The target is a bacterial protein of the VOC family, with this sequence: MTTAPTWLGPIRQTAFVVPDIEKAAREWASTQGVGPWFLYHVEVENTLYRGEKVTMRARMGLAHTGGQQIELIQPDLSLPSIYREFLEAGGTGVHHVCYWSNIERSRQHFENLGSEVVQHGTTATGNEFLYLSGNCGLPYLEFVDPNESMAAFFAKIAEAAAQWDGVEAIAAY

The starting design is a helical minibinder of 82 residues: SPPTSEEIAQLVADAIEELKELEPELLEGKPYTDDDIMALVDKFADAFKKKPDYKGLTEVQVKGILFMALMFILLDVYAANN

Backbone model:
């Protein structure tokens, strides 16, 4: 008998892998009213991709809506990643959801349900991220426990969404 | 040994104040793209890596701290102007 894992908290992010992040951001803004979009480059050395150390590189975009983030990911297709493998398999739609929760507890919980670690790393500023193989129709699940700096960054994005006038889809910083 | 979350947060805070002095144009409200931010990170990385507080950090770690500092500066400017 198992108790539902309410300790996970709410879904904090829903993410999509896209070939053209600027076009996707503009479409999200114009059709869904989600914005403004903050774009940035990500590079994470020594990411474990299915047990192999790789450099993960992508252009990413975040926008806040209704208590969660939407994330757009334009991966560097020359490097291995769960984003590239998703596209190569013909994947479309939602790539993952993300929980802000205890990473080791989440790993143990989902591995006991048959999930596997598929991508794992730590950003240059010490923020750990864990991807597991998905369930419930999701291709992947992500878990982060944002450090103080990352949590503050996310809060500023949420503040921008609350003040957004709907005009500029992509933030010019 | 890797820095703690608190140490990283302090380095970001210190970098925010120093970058405002080194690049006062950041505060003028001109637009910056993600490519522009990356170029600024690259511009300042070597100088920051030489600082005593950055001793033992890799170039990637230094660039990450600079990125977060620039993002905080520019997000505050964005909020003030929008």

The site spans strands, a helix and the tail of the target. Its aromatic residues F38, Y40, F153 and Y173 offer a largely nonpolar surface, bordered by the polar and charged H41, E45, R59 and K156. The binder lays its fourth helix across this surface, with M71 and L75 each touching both F153 and Y173. Its third helix brings D34 and D35 to the target's H41, and its first helix touches the target's T125.

All structures and binding effects described here are computed, not measured. Each step mutates the running best, initially the starting design, and is compared with it.

The first step is D34Y, in the binder's third helix. The aspartate lies against the target's L39, Y40 and H41, hydrogen-bonds to H41 and forms a salt bridge with R59. The variant comes out far behind in the prediction and is set aside. Tyrosine hydrogen-bonds to H41 and R59 but cannot supply a charge pair, and the binder's D35 and M38 lose their contacts with H41. The lost salt bridge and the disturbed neighbours probably both contribute in this setting.

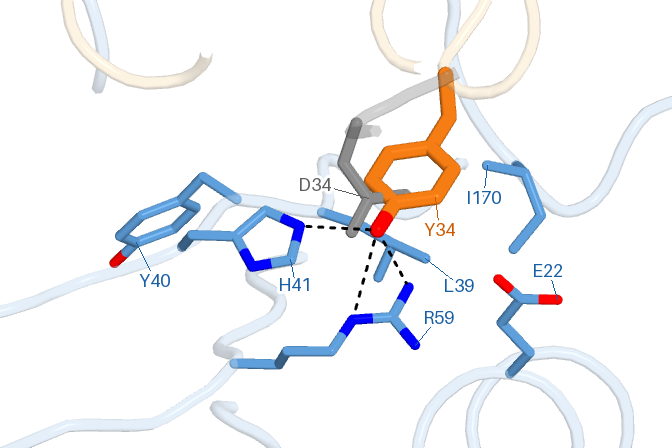
D34Y near the target's L39, Y40, H41 and R59, with the old side chain in gray, the new one in orange and target residues in blue. Throughout, dashed lines are the polar contacts of just the one model drawn; the discussion ignores those that don't recur across predictions.

A79N changes an alanine in the fourth helix that has no steady contact with the target. This design scores above the start and becomes the running best. The asparagine hydrogen-bonds to the target's Q163 and to the backbone of K156 and A160, and rests against E159 and A160. The likely gain is a polar group long enough to reach a stretch of target helix that a methyl group leaves unused.

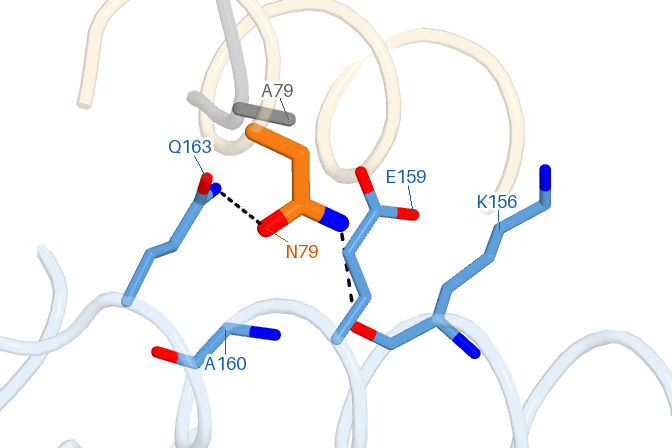
A79N beside the target's K156, E159, A160 and Q163.

The next step pairs F67Q with Y78R. The binder's F67 leans on the target's Y40, while Y78 touches the target's P36, F38, A160 and A171. Together the mutations come out ahead in the prediction, and both are carried forward. Q67 hydrogen-bonds to the backbone of the target's H41. R78 keeps the contact with F38, forms a salt bridge with the target's E168 and hydrogen-bonds to the backbone of A172. Elsewhere, the binder's T58 engages the target's E45, while N79 gives up A160 and its side-chain bond to Q163. Well-matched polar groups may suit these borders of the site better than aromatic rings, though neither mutation can be credited alone.

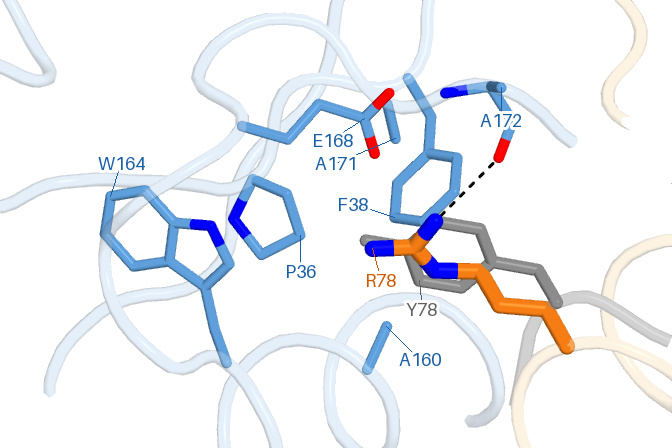
Y78R among the target's P36, F38, E168, A171 and A172.

V60I enlarges a binder valine that rests on the target's E43 and E45. The prediction is about level, so valine stays. Isoleucine touches the same glutamates, and its extra carbon appears to find nothing new.

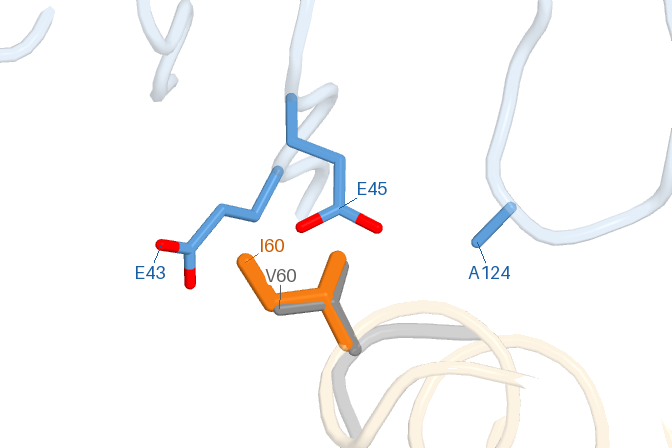
V60I with the target's E43, E45 and A124.

D34E lengthens the binder aspartate that touches the target's L39, hydrogen-bonds to H41 and pairs with R59. It scores about the same as the running best and is not kept. Glutamate preserves these interactions and adds contact with the target's Y40, but it approaches the like charge of the target's E22, and the binder's D35 loses its bond to H41. Small gains and costs may cancel.

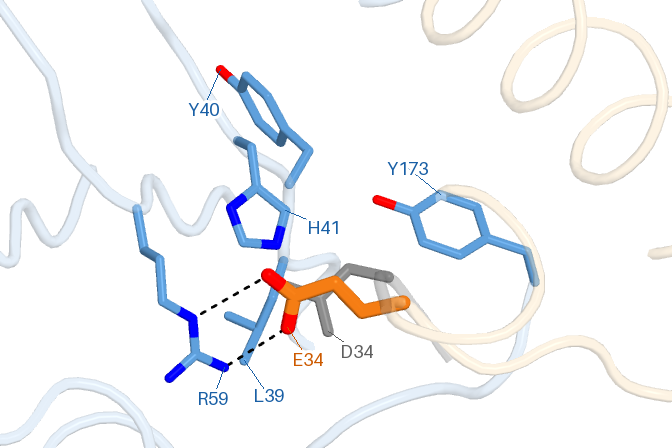
D34E beside the target's L39, Y40, H41 and R59.

In a binder loop, Y32L replaces a tyrosine whose backbone hydrogen-bonds to the backbone of the target's Y173. The variant comes out neither ahead nor behind, and tyrosine remains. Leucine makes the same bond, as expected of an interaction that uses only main-chain atoms.

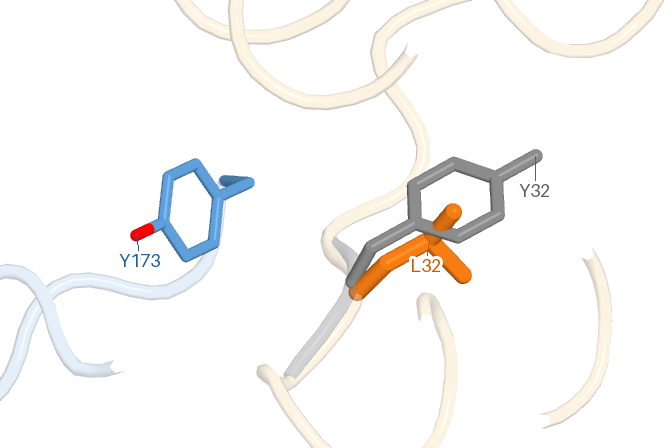
Y32L next to the target's Y173.

Q67T and L75H come together in the fourth helix. Q67 bonds to the backbone of the target's H41, and L75 sits among the target's F38, F153, K156 and Y173. The pair scores far below the running best and is dropped. The shorter threonine makes no steady target contact. Histidine touches and hydrogen-bonds to K156 but loses the aromatic partners. A polar ring is plausibly a poor substitute for leucine in this nonpolar patch, although its cost cannot be separated from that of the bond lost at position 67.

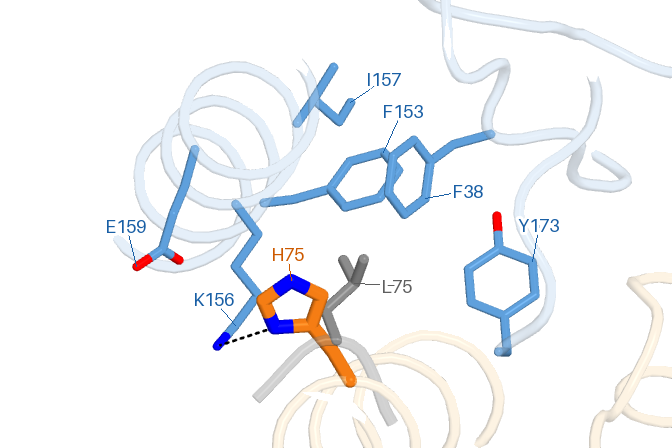
L75H among the target's F38, F153, K156 and Y173.

D34E returns, now with T58S. The aspartate engages the target's L39, H41 and R59, and the loop threonine both touches and hydrogen-bonds to the target's E45. The prediction shows little change, and neither mutation is retained. E34 again keeps the salt bridge while nearing the target's E22, and S58 keeps the bond to E45. Both preserve the functional group, which may be what matters here.

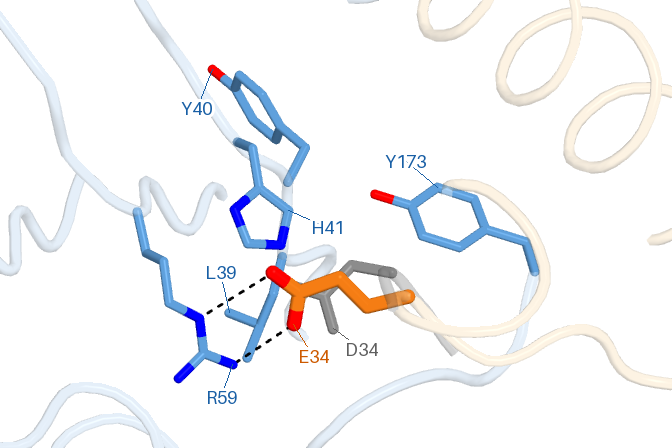
D34E, made alongside T58S, with the target's L39, Y40, H41 and R59.

Another step combines A9Q with D34Y. In the first helix, A9 only grazes the target's N147, E148 and S149, while D34 holds its bonds to H41 and R59. This variant scores level with the running best, which stays in place. Q9 lies against the target's S149 and hydrogen-bonds to its side chain and to the backbone of T125 and S149. Y34 touches the target's L39, Y40, H41 and R59 without a hydrogen bond or salt bridge. Since D34Y alone falls far behind, the glutamine may be offsetting a loss, but the rest of the binder also differs from the first step.

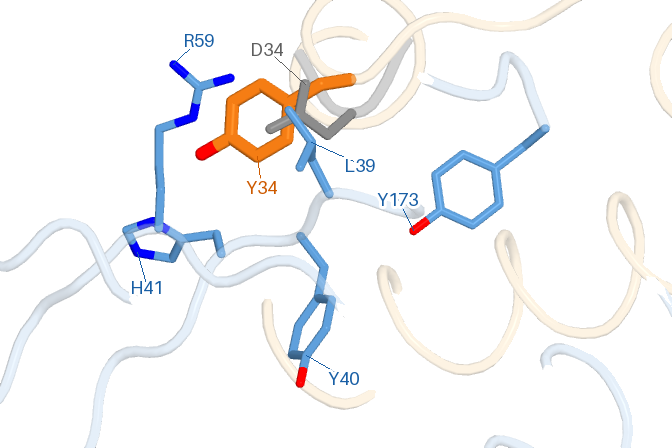
D34Y, made alongside A9Q, with the target's L39, Y40, H41 and R59.

V60T and N79H alter opposite ends of the fourth helix. The valine touches the target's E43 and E45, and the asparagine now bonds to the target's E159 and the backbone of K156. The outcome is roughly a tie, and both mutations are left out. Threonine keeps the valine's contacts and adds a hydrogen bond to E45, while histidine retains only the bond to E159. The changes may balance, or each may matter little.

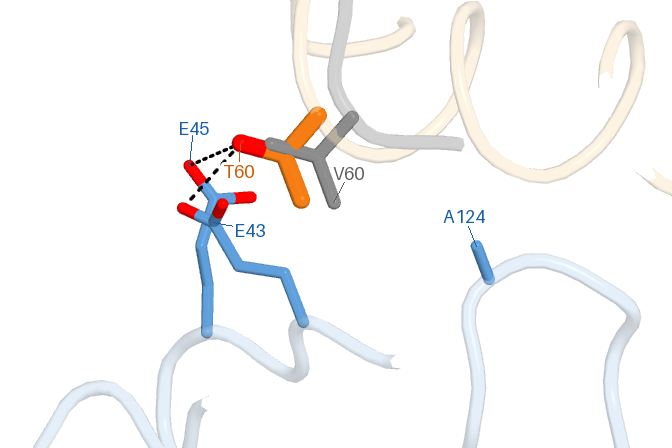
V60T near the target's E43, E45 and A124.

D35Y replaces a binder aspartate that hydrogen-bonds to the target's H41. The prediction hardly moves, so D35 stays. Tyrosine lies against H41 and the target's R59 and hydrogen-bonds to the latter, apparently an even exchange.

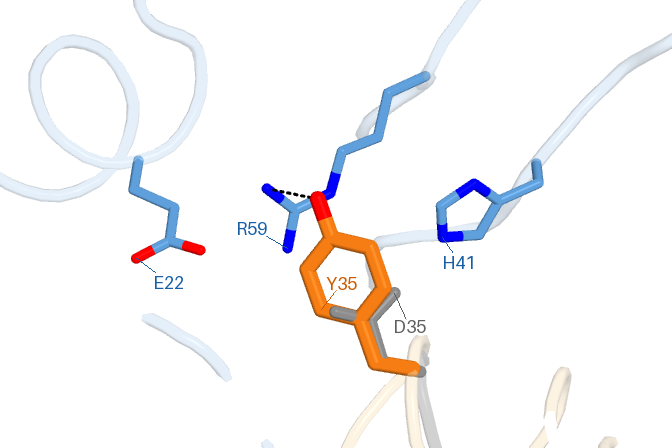
D35Y with the target's E22, H41 and R59.

N79E puts a charge in place of the amide that bonds to the target's E159 and K156 backbone. It comes out even with the running best and is not adopted. The glutamate forms a salt bridge with K156 but sits close to the negative E159, so repulsion may offset the attraction.

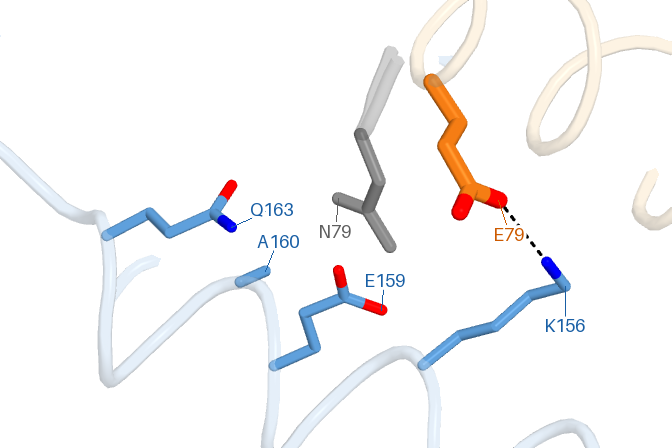
N79E beside the target's K156, E159, A160 and Q163.

T58S is then made alone, at the threonine that touches and bonds to the target's E45. The two designs score alike, and threonine is kept. Serine holds the hydrogen bond without the packing, which suggests that the methyl group adds little.

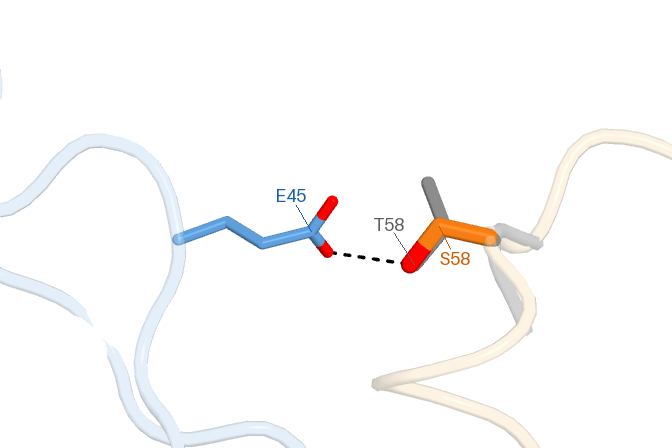
T58S next to the target's E45.

T58L is paired with N82T. T58 bonds to the target's E45, and the binder's terminal N82 touches and bonds to the target's Q163. The prediction is essentially unchanged, and the running best stands. Leucine only brushes the target's E45 and N46, and T82 has no steady contact, while the binder's R78 gains a bond to the backbone of the target's Y173. The lost bonds may be worth little because water competes for such peripheral groups.

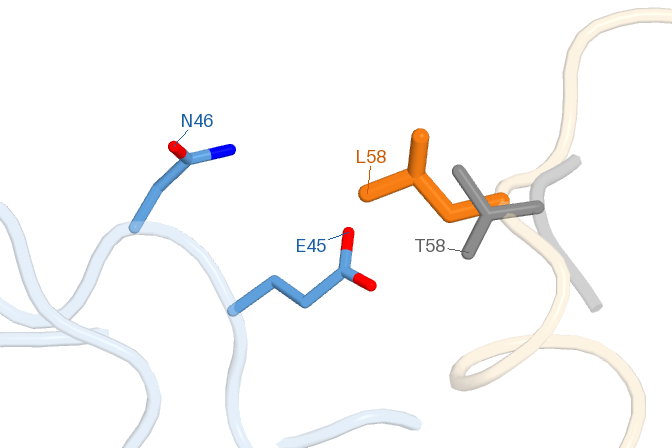
T58L with the target's E45 and N46.

F72L changes a fourth-helix phenylalanine that lies along the target's S149, A152, F153 and K156. The mutation comes out ahead in the prediction and joins the running best. Leucine gives up S149 but keeps the others. Meanwhile, the binder's A9, D76 and N79 gain packing against the target's N147, K156 and A160, respectively. A smaller nonpolar side chain may let the binder settle closer to the target helix.

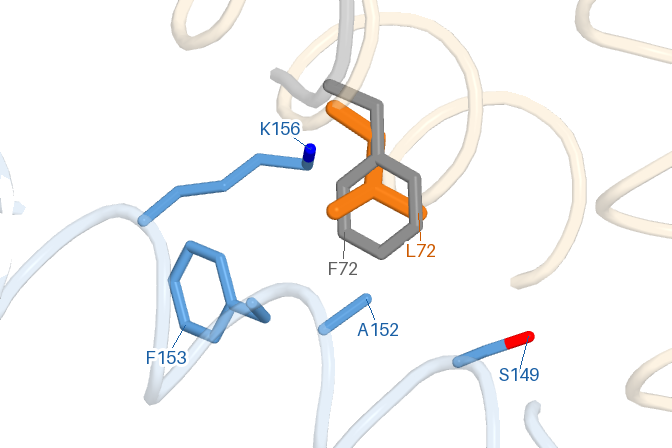
F72L along the target's S149, A152, F153 and K156.

In the first helix, I8M replaces an isoleucine that touches the target's T125. It scores on a par with the running best and is not carried forward. Methionine reaches both T125 and its neighbour G126, but the binder's M68 loses contact with T125, so the packing seems merely redistributed.

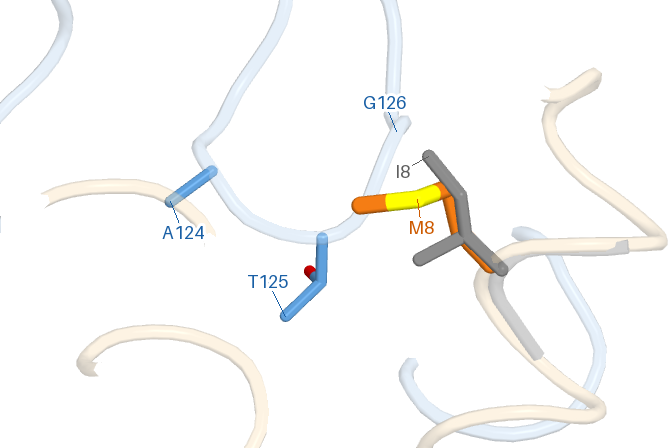
I8M near the target's A124, T125 and G126.

K50A trims a third-helix lysine that has no steady target contact. The variant comes out level, and lysine stays. Alanine makes no steady contact either, consistent with a position outside the interface.

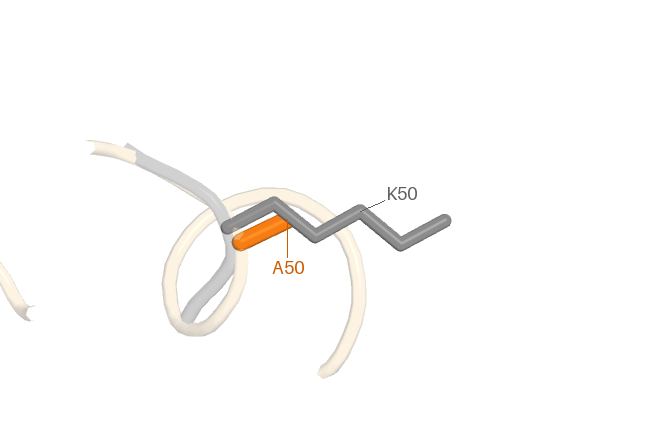
K50A, with no target residue close enough to be drawn.

The best design overall carries F67Q, F72L, Y78R and A79N. It comes out far ahead of the start in the prediction, and its interface is modelled with confidence.

Its sequence is: SPPTSEEIAQLVADAIEELKELEPELLEGKPYTDDDIMALVDKFADAFKKKPDYKGLTEVQVKGILQMALMLILLDVRNANN

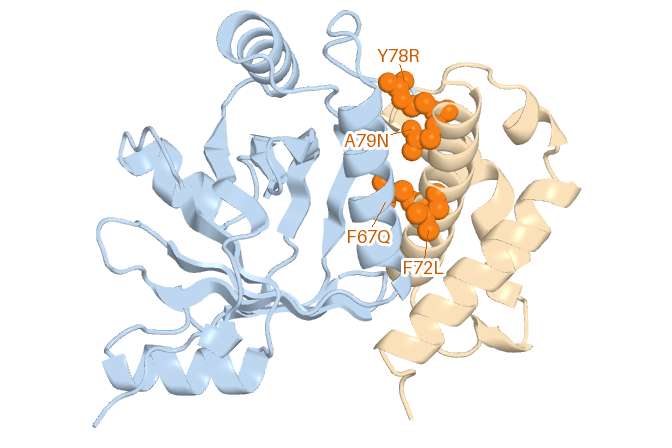
The whole final complex, with the target in pale blue, the binder in pale orange and the side chains that differ from the start as orange spheres.

Against this target, the predictions favor a nonpolar helix face bordered by well-placed polar groups. The binder's M68, M71, L72, L74 and L75 form the centre, covering the target's F38, Y40, F153 and Y173, and leucine is preferred to phenylalanine at position 72. At the borders, Q67 and R78 are favored as a pair, reaching the target's H41 backbone and E168. Binder position 79 does better with asparagine than with alanine, and other polar side chains there score similarly. Position 34 suits an acid of either length facing the target's H41 and R59. The binder's D76 also pairs with the target's K156, though no step tests it.

The predictions tolerate the substitutions tried at binder positions 8, 32, 35, 50, 58, 60 and 82, where a contact gained or lost changes little. They disfavor replacing the acid at position 34 with tyrosine on its own, and putting histidine in place of L75 while shortening Q67 to threonine.